Client: The target is a GED domain-containing protein from the TACK group.

Target sequence: MAEEAPQATRRGQLEEARRALELALRELEEYRKDRETLRLRDACEKGWLAALLATDVLLAKHGFKKPESYAERRTLLRELEKKVPETAELGLRDRFGARGYYLHILGYHEGSLKDEEVAEELEKVKKYVEDVEKLLET

Starting antibody Fv: VH: QVQLVQSGAEVKKPGASVKVSCKASGYTFRKYITHWVRQAPGQGLEWMGYIWAMIRVTKYNEKFKGKATMTSDTSASTAYMELSSLRSDDTAVYYCARSDYNSHALDYWGQGTTVTVSS VL: DIVMTQSPSTLSASVGDRVTITCKASQSVDDDLAWYQQKPGKAPKLLISDATSLQSGVPSRFSGSGSGTEFTLTISSLQPDDFATYFCQQEESLPLTFGQGTKLEIK

In silico complex, binder last:
Amino acid sequence: MAEEAPQATRRGQLEEARRALELALRELEEYRKDRETLRLRDACEKGWLAALLATDVLLAKHGFKKPESYAERRTLLRELEKKVPETAELGLRDRFGARGYYLHILGYHEGSLKDEEVAEELEKVKKYVEDVEKLLET
Amino acid sequence: QVQLVQSGAEVKKPGASVKVSCKASGYTFRKYITHWVRQAPGQGLEWMGYIWAMIRVTKYNEKFKGKATMTSDTSASTAYMELSSLRSDDTAVYYCARSDYNSHALDYWGQGTTVTVSS
Amino acid sequence: DIVMTQSPSTLSASVGDRVTITCKASQSVDDDLAWYQQKPGKAPKLLISDATSLQSGVPSRFSGSGSGTEFTLTISSLQPDDFATYFCQQEESLPLTFGQGTKLEIK
Repeated sequence: MAEEAPQATRRGQLEEARRALELALRELEEYRKDRETLRLRDACEKGWLAALLATDVLLAKHGFKKPESYAERRTLLRELEKKVPETAELGLRDRFGARGYYLHILGYHEGSLKDEEVAEELEKVKKYVEDVEKLLET
Repeated sequence: QVQLVQSGAEVKKPGASVKVSCKASGYTFRKYITHWVRQAPGQGLEWMGYIWAMIRVTKYNEKFKGKATMTSDTSASTAYMELSSLRSDDTAVYYCARSDYNSHALDYWGQGTTVTVSS
Repeated sequence: DIVMTQSPSTLSASVGDRVTITCKASQSVDDDLAWYQQKPGKAPKLLISDATSLQSGVPSRFSGSGSGTEFTLTISSLQPDDFATYFCQQEESLPLTFGQGTKLEIK
């Protein structure tokens, strides 16, 4: 049998997004046990990373160049809507933007989210990653 | 100033093992990927694998699975690579180097650790 | 694995010359290509990432071009400090792979 394709793509695989989300959820659970404030911030950081990684995989599938900023990712998602209207129907661009504000700005940098709010945001990341996974299968 | 400082040269006999360290400074270690690259005497560069501490992902070049074990200690900002069951053809300079997650260009390198395996 | 092939293997040149080193990939790597300079006994130094992006602190006489499967590194006016071995590396897929190197020697 010929050797299969390489283990990873140029921007990683959706597996890395799922791993980041898994770790975010684990840190939230550990916070609920020990109440260490830094665990919530770390959970938010990893949740945001999961959204970033999933977005970058989707953009790479459609031939877009590597994004280097939040603003660039939003711009490329808008361009993707022209190629794949389903991404607009799913609201991926706005959902990505909101995760940046809540998880990155409020959660990680300001530390102003409560654990219930972090749990809600991570569930939204989970759905985002699942929707990206479905788009990658088509 | 970004810096990667590796442990010193090692001379080992066949069958032994060696653990090379790579201490990072000047940046947030867990946010970057640390790669290991070897260079046998007079030869080119060969990627061995990487570790990304933030999400606890390790990737190996299939050629080095079972030979190399990559770990890290985020609290010490240090990456490690252990080579087992050393043979003479494991004689090389071993480098650590970093990249971000989105680009695997290696923008900063350690000074290299020479591992010599002889009987 | 993506095989990276450099040419020439050795290049002799004089100070002031314009030199070009070529790197060919066995399959498309888009713009995901880096160039490194290595001097004897030293670690490689990143010169260019993403085929064309010059790293901070690298002299402007270095430039990169190409996409897909063929890439070039150009030194517009060779300086004494530029005699070294140069490697390309694809960043597109794992395992990461390097070209075999091009030794740039003084003529």

Consultant: All structures and outcomes here are computed predictions rather than measurements, so real binding may differ.

Client: Numbering each chain sequentially, with H: and L: marking the antibody's chains, the first candidate changes H:lysine 31 to glutamate and H:methionine 54 to glutamate. What happens?

Consultant: H:Lys31 forms a salt bridge with target Glu45, and H:Met54 rests against target Glu45, Lys46 and Leu49. The pair is expected to hurt badly, so the starting design remains the parent. No reliable pose emerges. Two new negative charges near Glu45 probably repel it, though neither change is isolated.

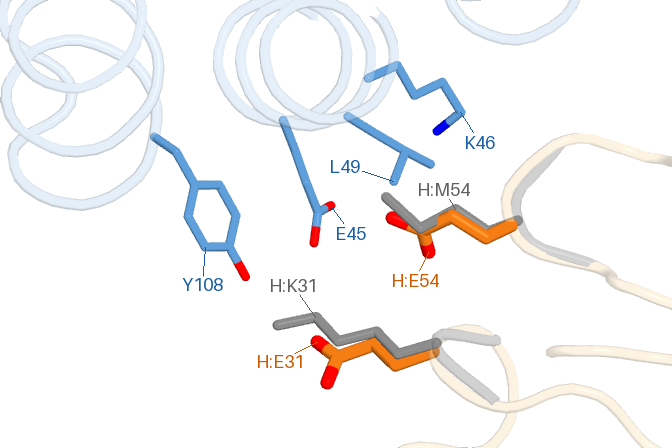
H:lysine 31 to glutamate and H:methionine 54 to glutamate, overlaid on the parent's pose, with old side chains gray, new ones orange and target Glu45, Lys46, Leu49 and Tyr108 blue. In every panel, a dashed line is a polar contact in that particular model; the discussion ignores those that don't recur across predictions.

Client: What about L:aspartate 30 to serine?

Consultant: L:Asp30 has no lasting contact with the target in this parent. No difference is expected, and the parent stays. Serine finds no partner either, which probably explains why.

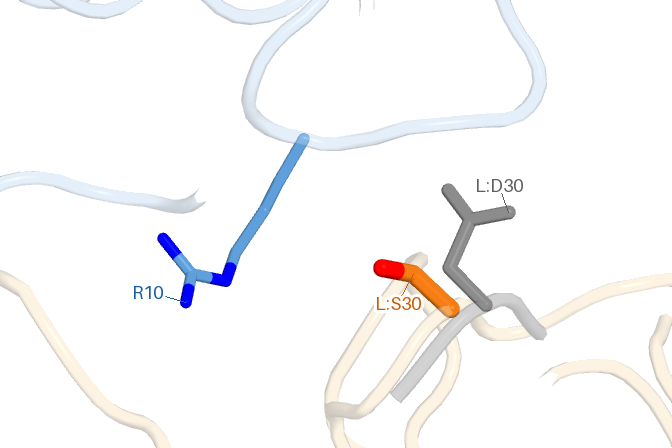
L:aspartate 30 to serine, with target Arg10.

Client: And H:tryptophan 52 to valine?

Consultant: H:Trp52 lies against target Leu49 and Leu53. This is expected to hurt severely and is dropped. The antibody has no dependable placement, likely because valine is too small to cover the hydrophobic helix surface beneath the broad ring.

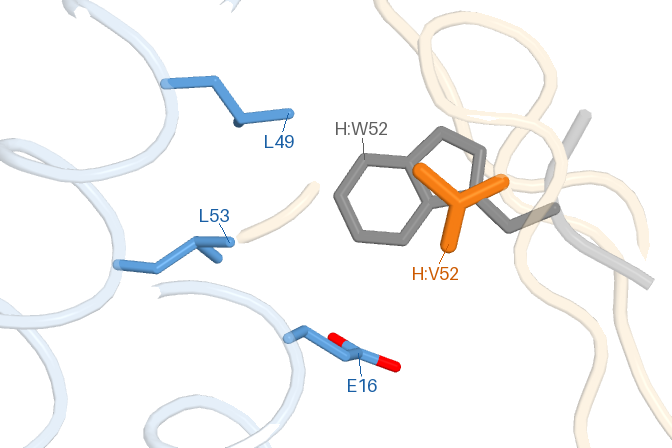
H:tryptophan 52 to valine, with target Glu16, Leu49 and Leu53.

Client: How does H:isoleucine 55 to aspartate fare?

Consultant: H:Ile55 nestles against target Glu16 and Ala20, while its backbone hydrogen-bonds to target Arg19. Aspartate is expected to hurt greatly, so isoleucine stays. The pose becomes uncertain, plausibly because nonpolar packing gives way to a negative charge beside Glu16.

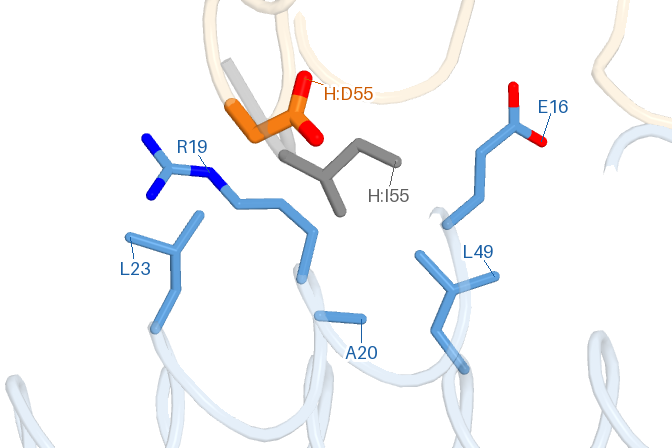
H:isoleucine 55 to aspartate, overlaid on the parent's pose, with target Glu16, Arg19 and Ala20.

Client: Suppose we change L:serine 93 to tyrosine and L:leucine 94 to phenylalanine?

Consultant: L:Ser93 only grazes target Ala8, and L:Leu94 brushes target Pro6, Gln7 and Ala8. Together the changes are expected to help, and this candidate becomes the parent. L:Tyr93 lies along all three loop residues. L:Phe94 meets target Thr9 and forms a backbone-to-backbone hydrogen bond with Gln7, while L:Ile2 reaches Pro6. The rings probably give this loop a broader surface to settle against.

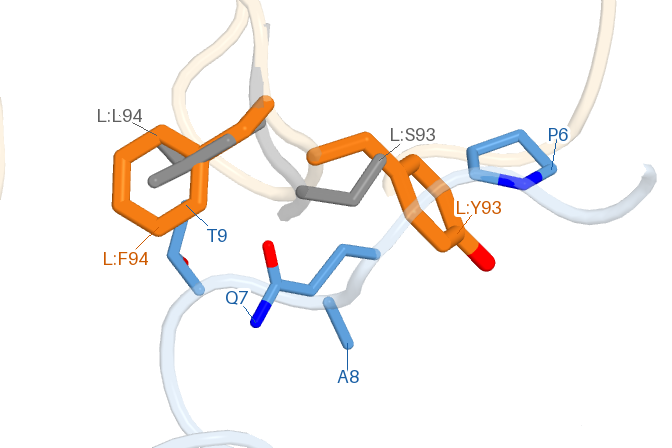
L:serine 93 to tyrosine and L:leucine 94 to phenylalanine, with target Pro6 through Thr9.

Client: What of H:valine 57 to isoleucine with L:tyrosine 93 to tryptophan?

Consultant: H:Val57 touches target Arg19, and L:Tyr93 covers target Pro6 through Ala8. The prediction is essentially unchanged, so neither is kept. Isoleucine adds contact with target Glu16, and tryptophan covers the same loop residues, suggesting that tyrosine already supplies enough ring.

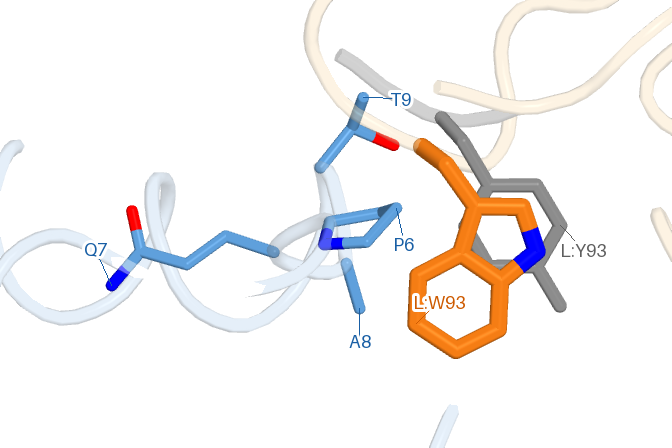
L:tyrosine 93 to tryptophan, with target Pro6 through Thr9.

Client: And H:lysine 31 to histidine?

Consultant: H:Lys31 pairs with target Glu45. The change is expected to be neutral, and lysine stays. Histidine hydrogen-bonds to the same glutamate, while H:Val57 loses contact with target Arg19. A full positive charge appears unnecessary here.

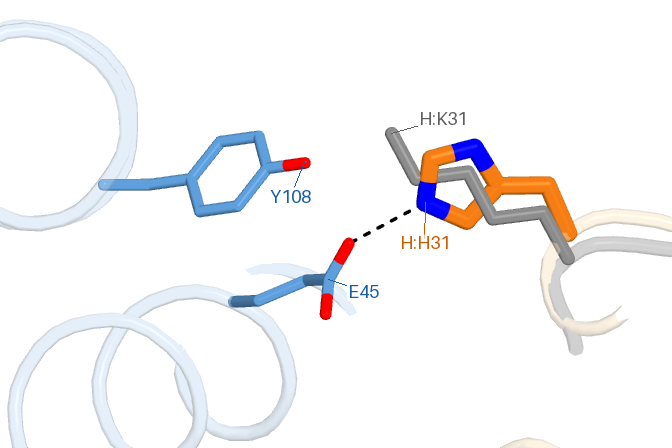
H:lysine 31 to histidine, with target Glu45 and Tyr108.

Client: What happens with H:arginine 56 to lysine, H:tyrosine 101 to arginine and L:aspartate 50 to lysine?

Consultant: H:Arg56 leans on target Leu23, near the like charge of target Arg26. H:Tyr101 covers target Leu49 and Leu53 and hydrogen-bonds to target Arg73, while L:Asp50 forms a salt bridge with target Lys66. The set is expected to hurt and is discarded.

H:Lys56 only skims target Arg19 and Leu23. H:Arg101 retains Leu53 but sits near positive Arg73, L:Lys50 has no steady partner, and H:Lys31 loses its salt bridge. Adding positive charge near positive target residues is a likely cause, though the blame cannot be divided.

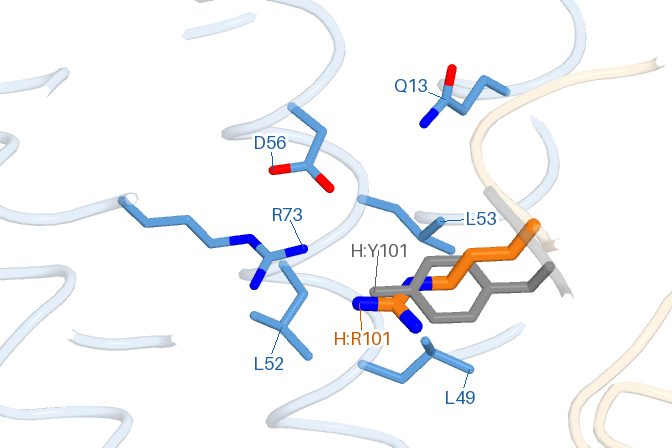
H:tyrosine 101 to arginine, with target Leu49, Leu53 and Arg73.

Client: How about H:arginine 56 to glutamate, H:histidine 104 to tyrosine and L:glutamate 91 to tyrosine?

Consultant: H:Arg56 still sits by target Leu23 and Arg26. H:His104 touches target Thr9, to which the L:Glu91 backbone hydrogen-bonds. This combination is expected to help, making it the new parent.

H:Glu56 keeps Leu23 and gains a salt bridge with target Arg19. H:Tyr104 keeps Thr9 and adds a hydrogen bond to target Gln13, while L:Tyr91 preserves the backbone bond. L:Ile2 lets go of target Pro6, and L:Glu92 loses a salt bridge with target Arg10. Better charge matching and the added hydrogen bond may outweigh those losses, but no single change can take the credit.

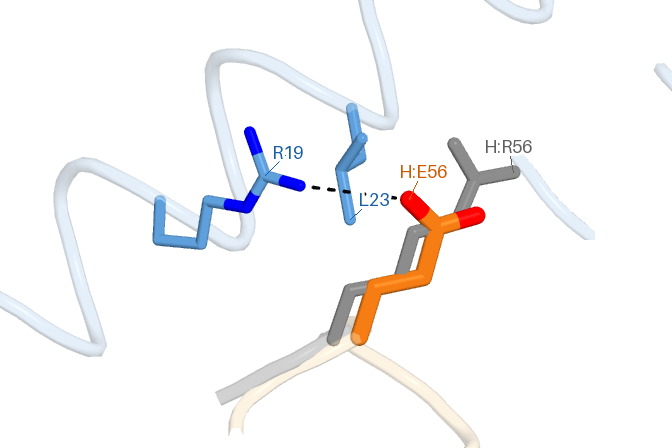
H:arginine 56 to glutamate, with target Arg19 and Leu23.

Client: What about H:methionine 54 to tyrosine, H:glutamate 56 to glutamine and L:glutamate 92 to leucine?

Consultant: H:Met54 contacts target Glu45, Lys46 and Leu49, and H:Glu56 engages target Arg19 and Leu23. L:Glu92 bonds through its backbone to target Thr9 and pairs with target Arg11. On balance these are expected neither to help nor to hurt, so the parent stands.

H:Tyr54 hydrogen-bonds to target Asp42 and retains Lys46 and Leu49, H:Gln56 hydrogen-bonds to Arg19, and L:Leu92 keeps the backbone bonds. New contacts may offset the lost salt bridges, which include that of H:Lys31.

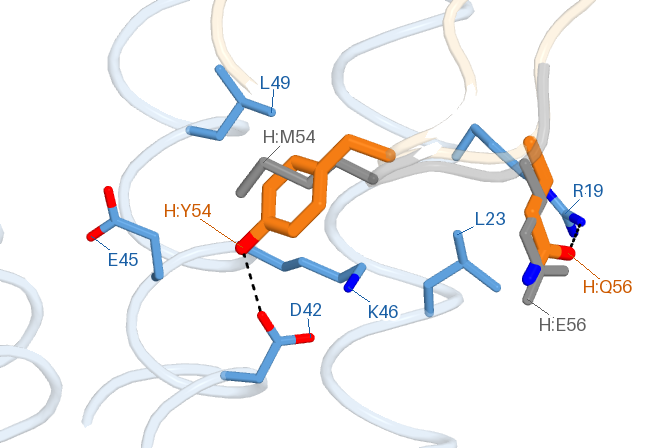
H:methionine 54 to tyrosine and H:glutamate 56 to glutamine, with target Arg19, Leu23, Asp42, Lys46 and Leu49.

Client: And L:glutamate 92 to glutamine alone?

Consultant: L:Glu92 has those backbone bonds to target Thr9 and the salt bridge with target Arg11. The expected result matches the parent, which is retained. Glutamine loses the bridge but keeps the bonds, as leucine does, so the backbone probably matters more than the charge.

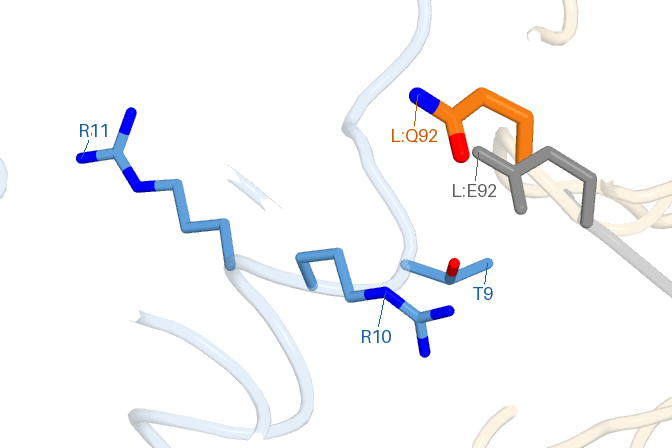
L:glutamate 92 to glutamine, with target Thr9, Arg10 and Arg11.

Client: What does H:isoleucine 55 to phenylalanine do?

Consultant: H:Ile55 fits against target Glu16 and Ala20, with its backbone bonded to target Arg19. The change is expected to hurt sharply and is rejected. The ring touches target Ala20, Leu23, Lys46 and Leu49, but the backbone bond disappears, and H:Glu56 loses both Arg19 and Leu23. The extra bulk seems to displace the antibody loop.

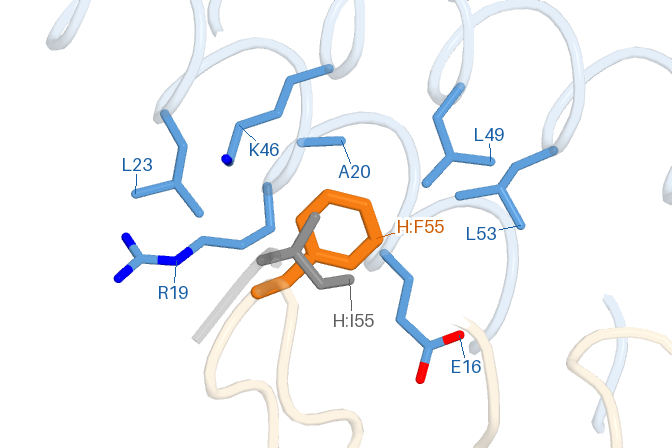
H:isoleucine 55 to phenylalanine, with target Arg19, Ala20, Leu23, Lys46 and Leu49.

Client: And H:valine 57 to serine?

Consultant: H:Val57 rests on target Arg19. Serine is expected to help and joins the parent. It hydrogen-bonds to target Glu16, suggesting that a small hydroxyl suits this charged spot better than valine or isoleucine. Elsewhere, H:Ile55 settles against Arg19, H:Asn102 bonds to target Asp56, and H:Ser103 meets target Lys66, although H:Met54 loses target Lys46.

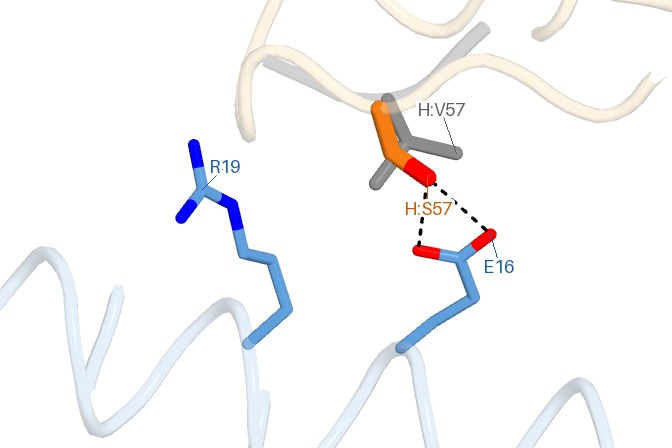
H:valine 57 to serine, with target Glu16 and Arg19.

Client: How do H:tyrosine 104 to alanine and L:aspartate 30 to leucine fare?

Consultant: H:Tyr104 sits against target Thr9, and in this parent L:Asp30 forms a salt bridge with target Arg10. These changes are expected to hurt, so both are left behind. Alanine makes no stable contact, leucine scarcely reaches Arg10, and H:Asn102 loses its bond to target Asp56. Lost packing, lost charge pairing or both could be responsible.

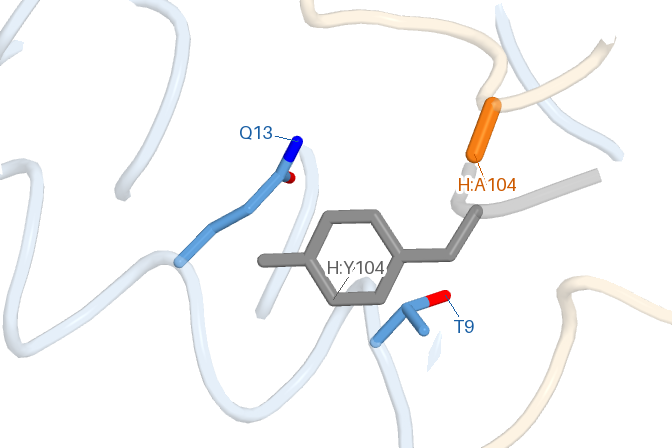
H:tyrosine 104 to alanine, with target Thr9 and Gln13.

Client: What about H:isoleucine 55 to tryptophan?

Consultant: H:Ile55 now contacts target Glu16, Arg19 and Ala20, keeping its backbone bond. Tryptophan is expected to hurt a great deal and is not adopted. It reaches target Leu23 and Lys46, but loses Glu16 and the backbone bond, while H:Glu56 parts from Arg19 and Leu23. Like phenylalanine, it is probably too large.

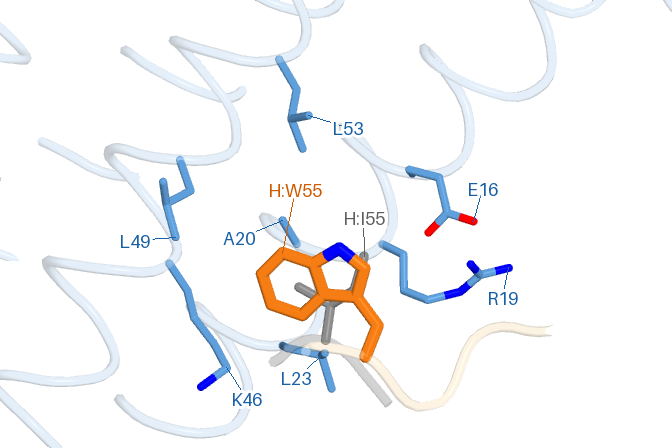
H:isoleucine 55 to tryptophan, with target Arg19, Ala20, Leu23 and Lys46.

Client: And H:isoleucine 55 to glutamine with L:phenylalanine 94 to glutamine?

Consultant: H:Ile55 occupies that same site, while L:Phe94 touches target Thr9 and bonds to the backbone of target Gln7. The pair is expected to hurt heavily, leaving the parent in place.

H:Gln55 hydrogen-bonds to target Glu16, but H:Tyr50 loses its own bond there, and H:Glu56 switches from target Arg19 to Arg26. L:Gln94 keeps the backbone bond without the Thr9 packing. Polar replacements probably sacrifice nonpolar fit and disturb neighbouring bonds, though their separate effects are unknown.

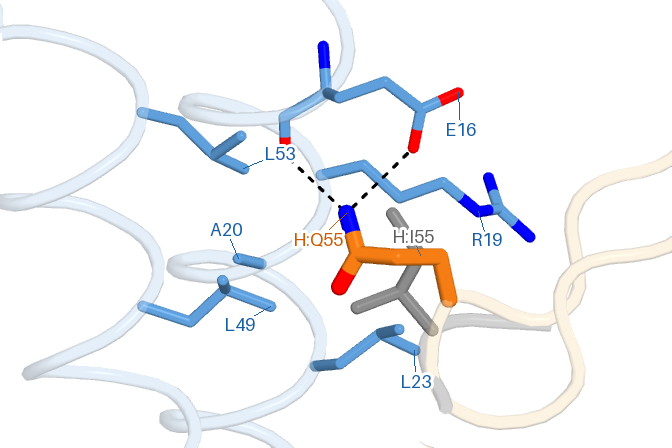
H:isoleucine 55 to glutamine, with target Glu16, Arg19, Ala20 and Leu49.

Client: Which design comes out best overall?

Consultant: The parent carrying H:Glu56, H:Ser57, H:Tyr104, L:Tyr91, L:Tyr93 and L:Phe94. Together these changes are expected to help greatly relative to the start, and the interface is confidently predicted.

Final sequence: VH: QVQLVQSGAEVKKPGASVKVSCKASGYTFRKYITHWVRQAPGQGLEWMGYIWAMIESTKYNEKFKGKATMTSDTSASTAYMELSSLRSDDTAVYYCARSDYNSYALDYWGQGTTVTVSS VL: DIVMTQSPSTLSASVGDRVTITCKASQSVDDDLAWYQQKPGKAPKLLISDATSLQSGVPSRFSGSGSGTEFTLTISSLQPDDFATYFCQQYEYFPLTFGQGTKLEIK

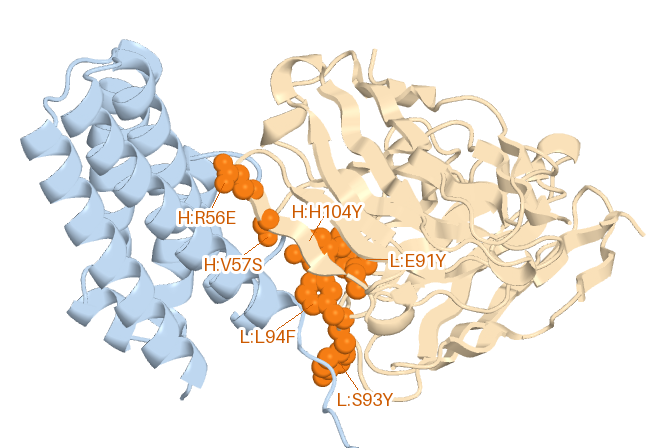
The whole final complex, with the target pale blue, the antibody pale orange and side chains that differ from the start as orange spheres.

Client: So what does this target want from a binder?

Consultant: The predictions favor aromatic rings at H:Trp52 and H:Tyr101 over target Leu49 and Leu53, and the compact, nonpolar H:Ile55 beside target Ala20. They also favor rings at L:Tyr93, L:Phe94 and H:Tyr104 along target Pro6 through Thr9, although that evidence comes from combined changes.

Around this core, they favor complementary polar partners: H:Ser57 and H:Tyr50 for target Glu16, glutamate or perhaps glutamine at H:56 for target Arg19, and L:Asp30 and L:Asp50 for target Arg10 and Lys66. L:Glu92 tolerates replacement, apparently because its backbone does the work.

They argue against shrinking H:Trp52 or making H:Ile55 bulky or polar. Less directly, they warn against acids near target Glu45 and positive charges near target Lys66 and Arg73.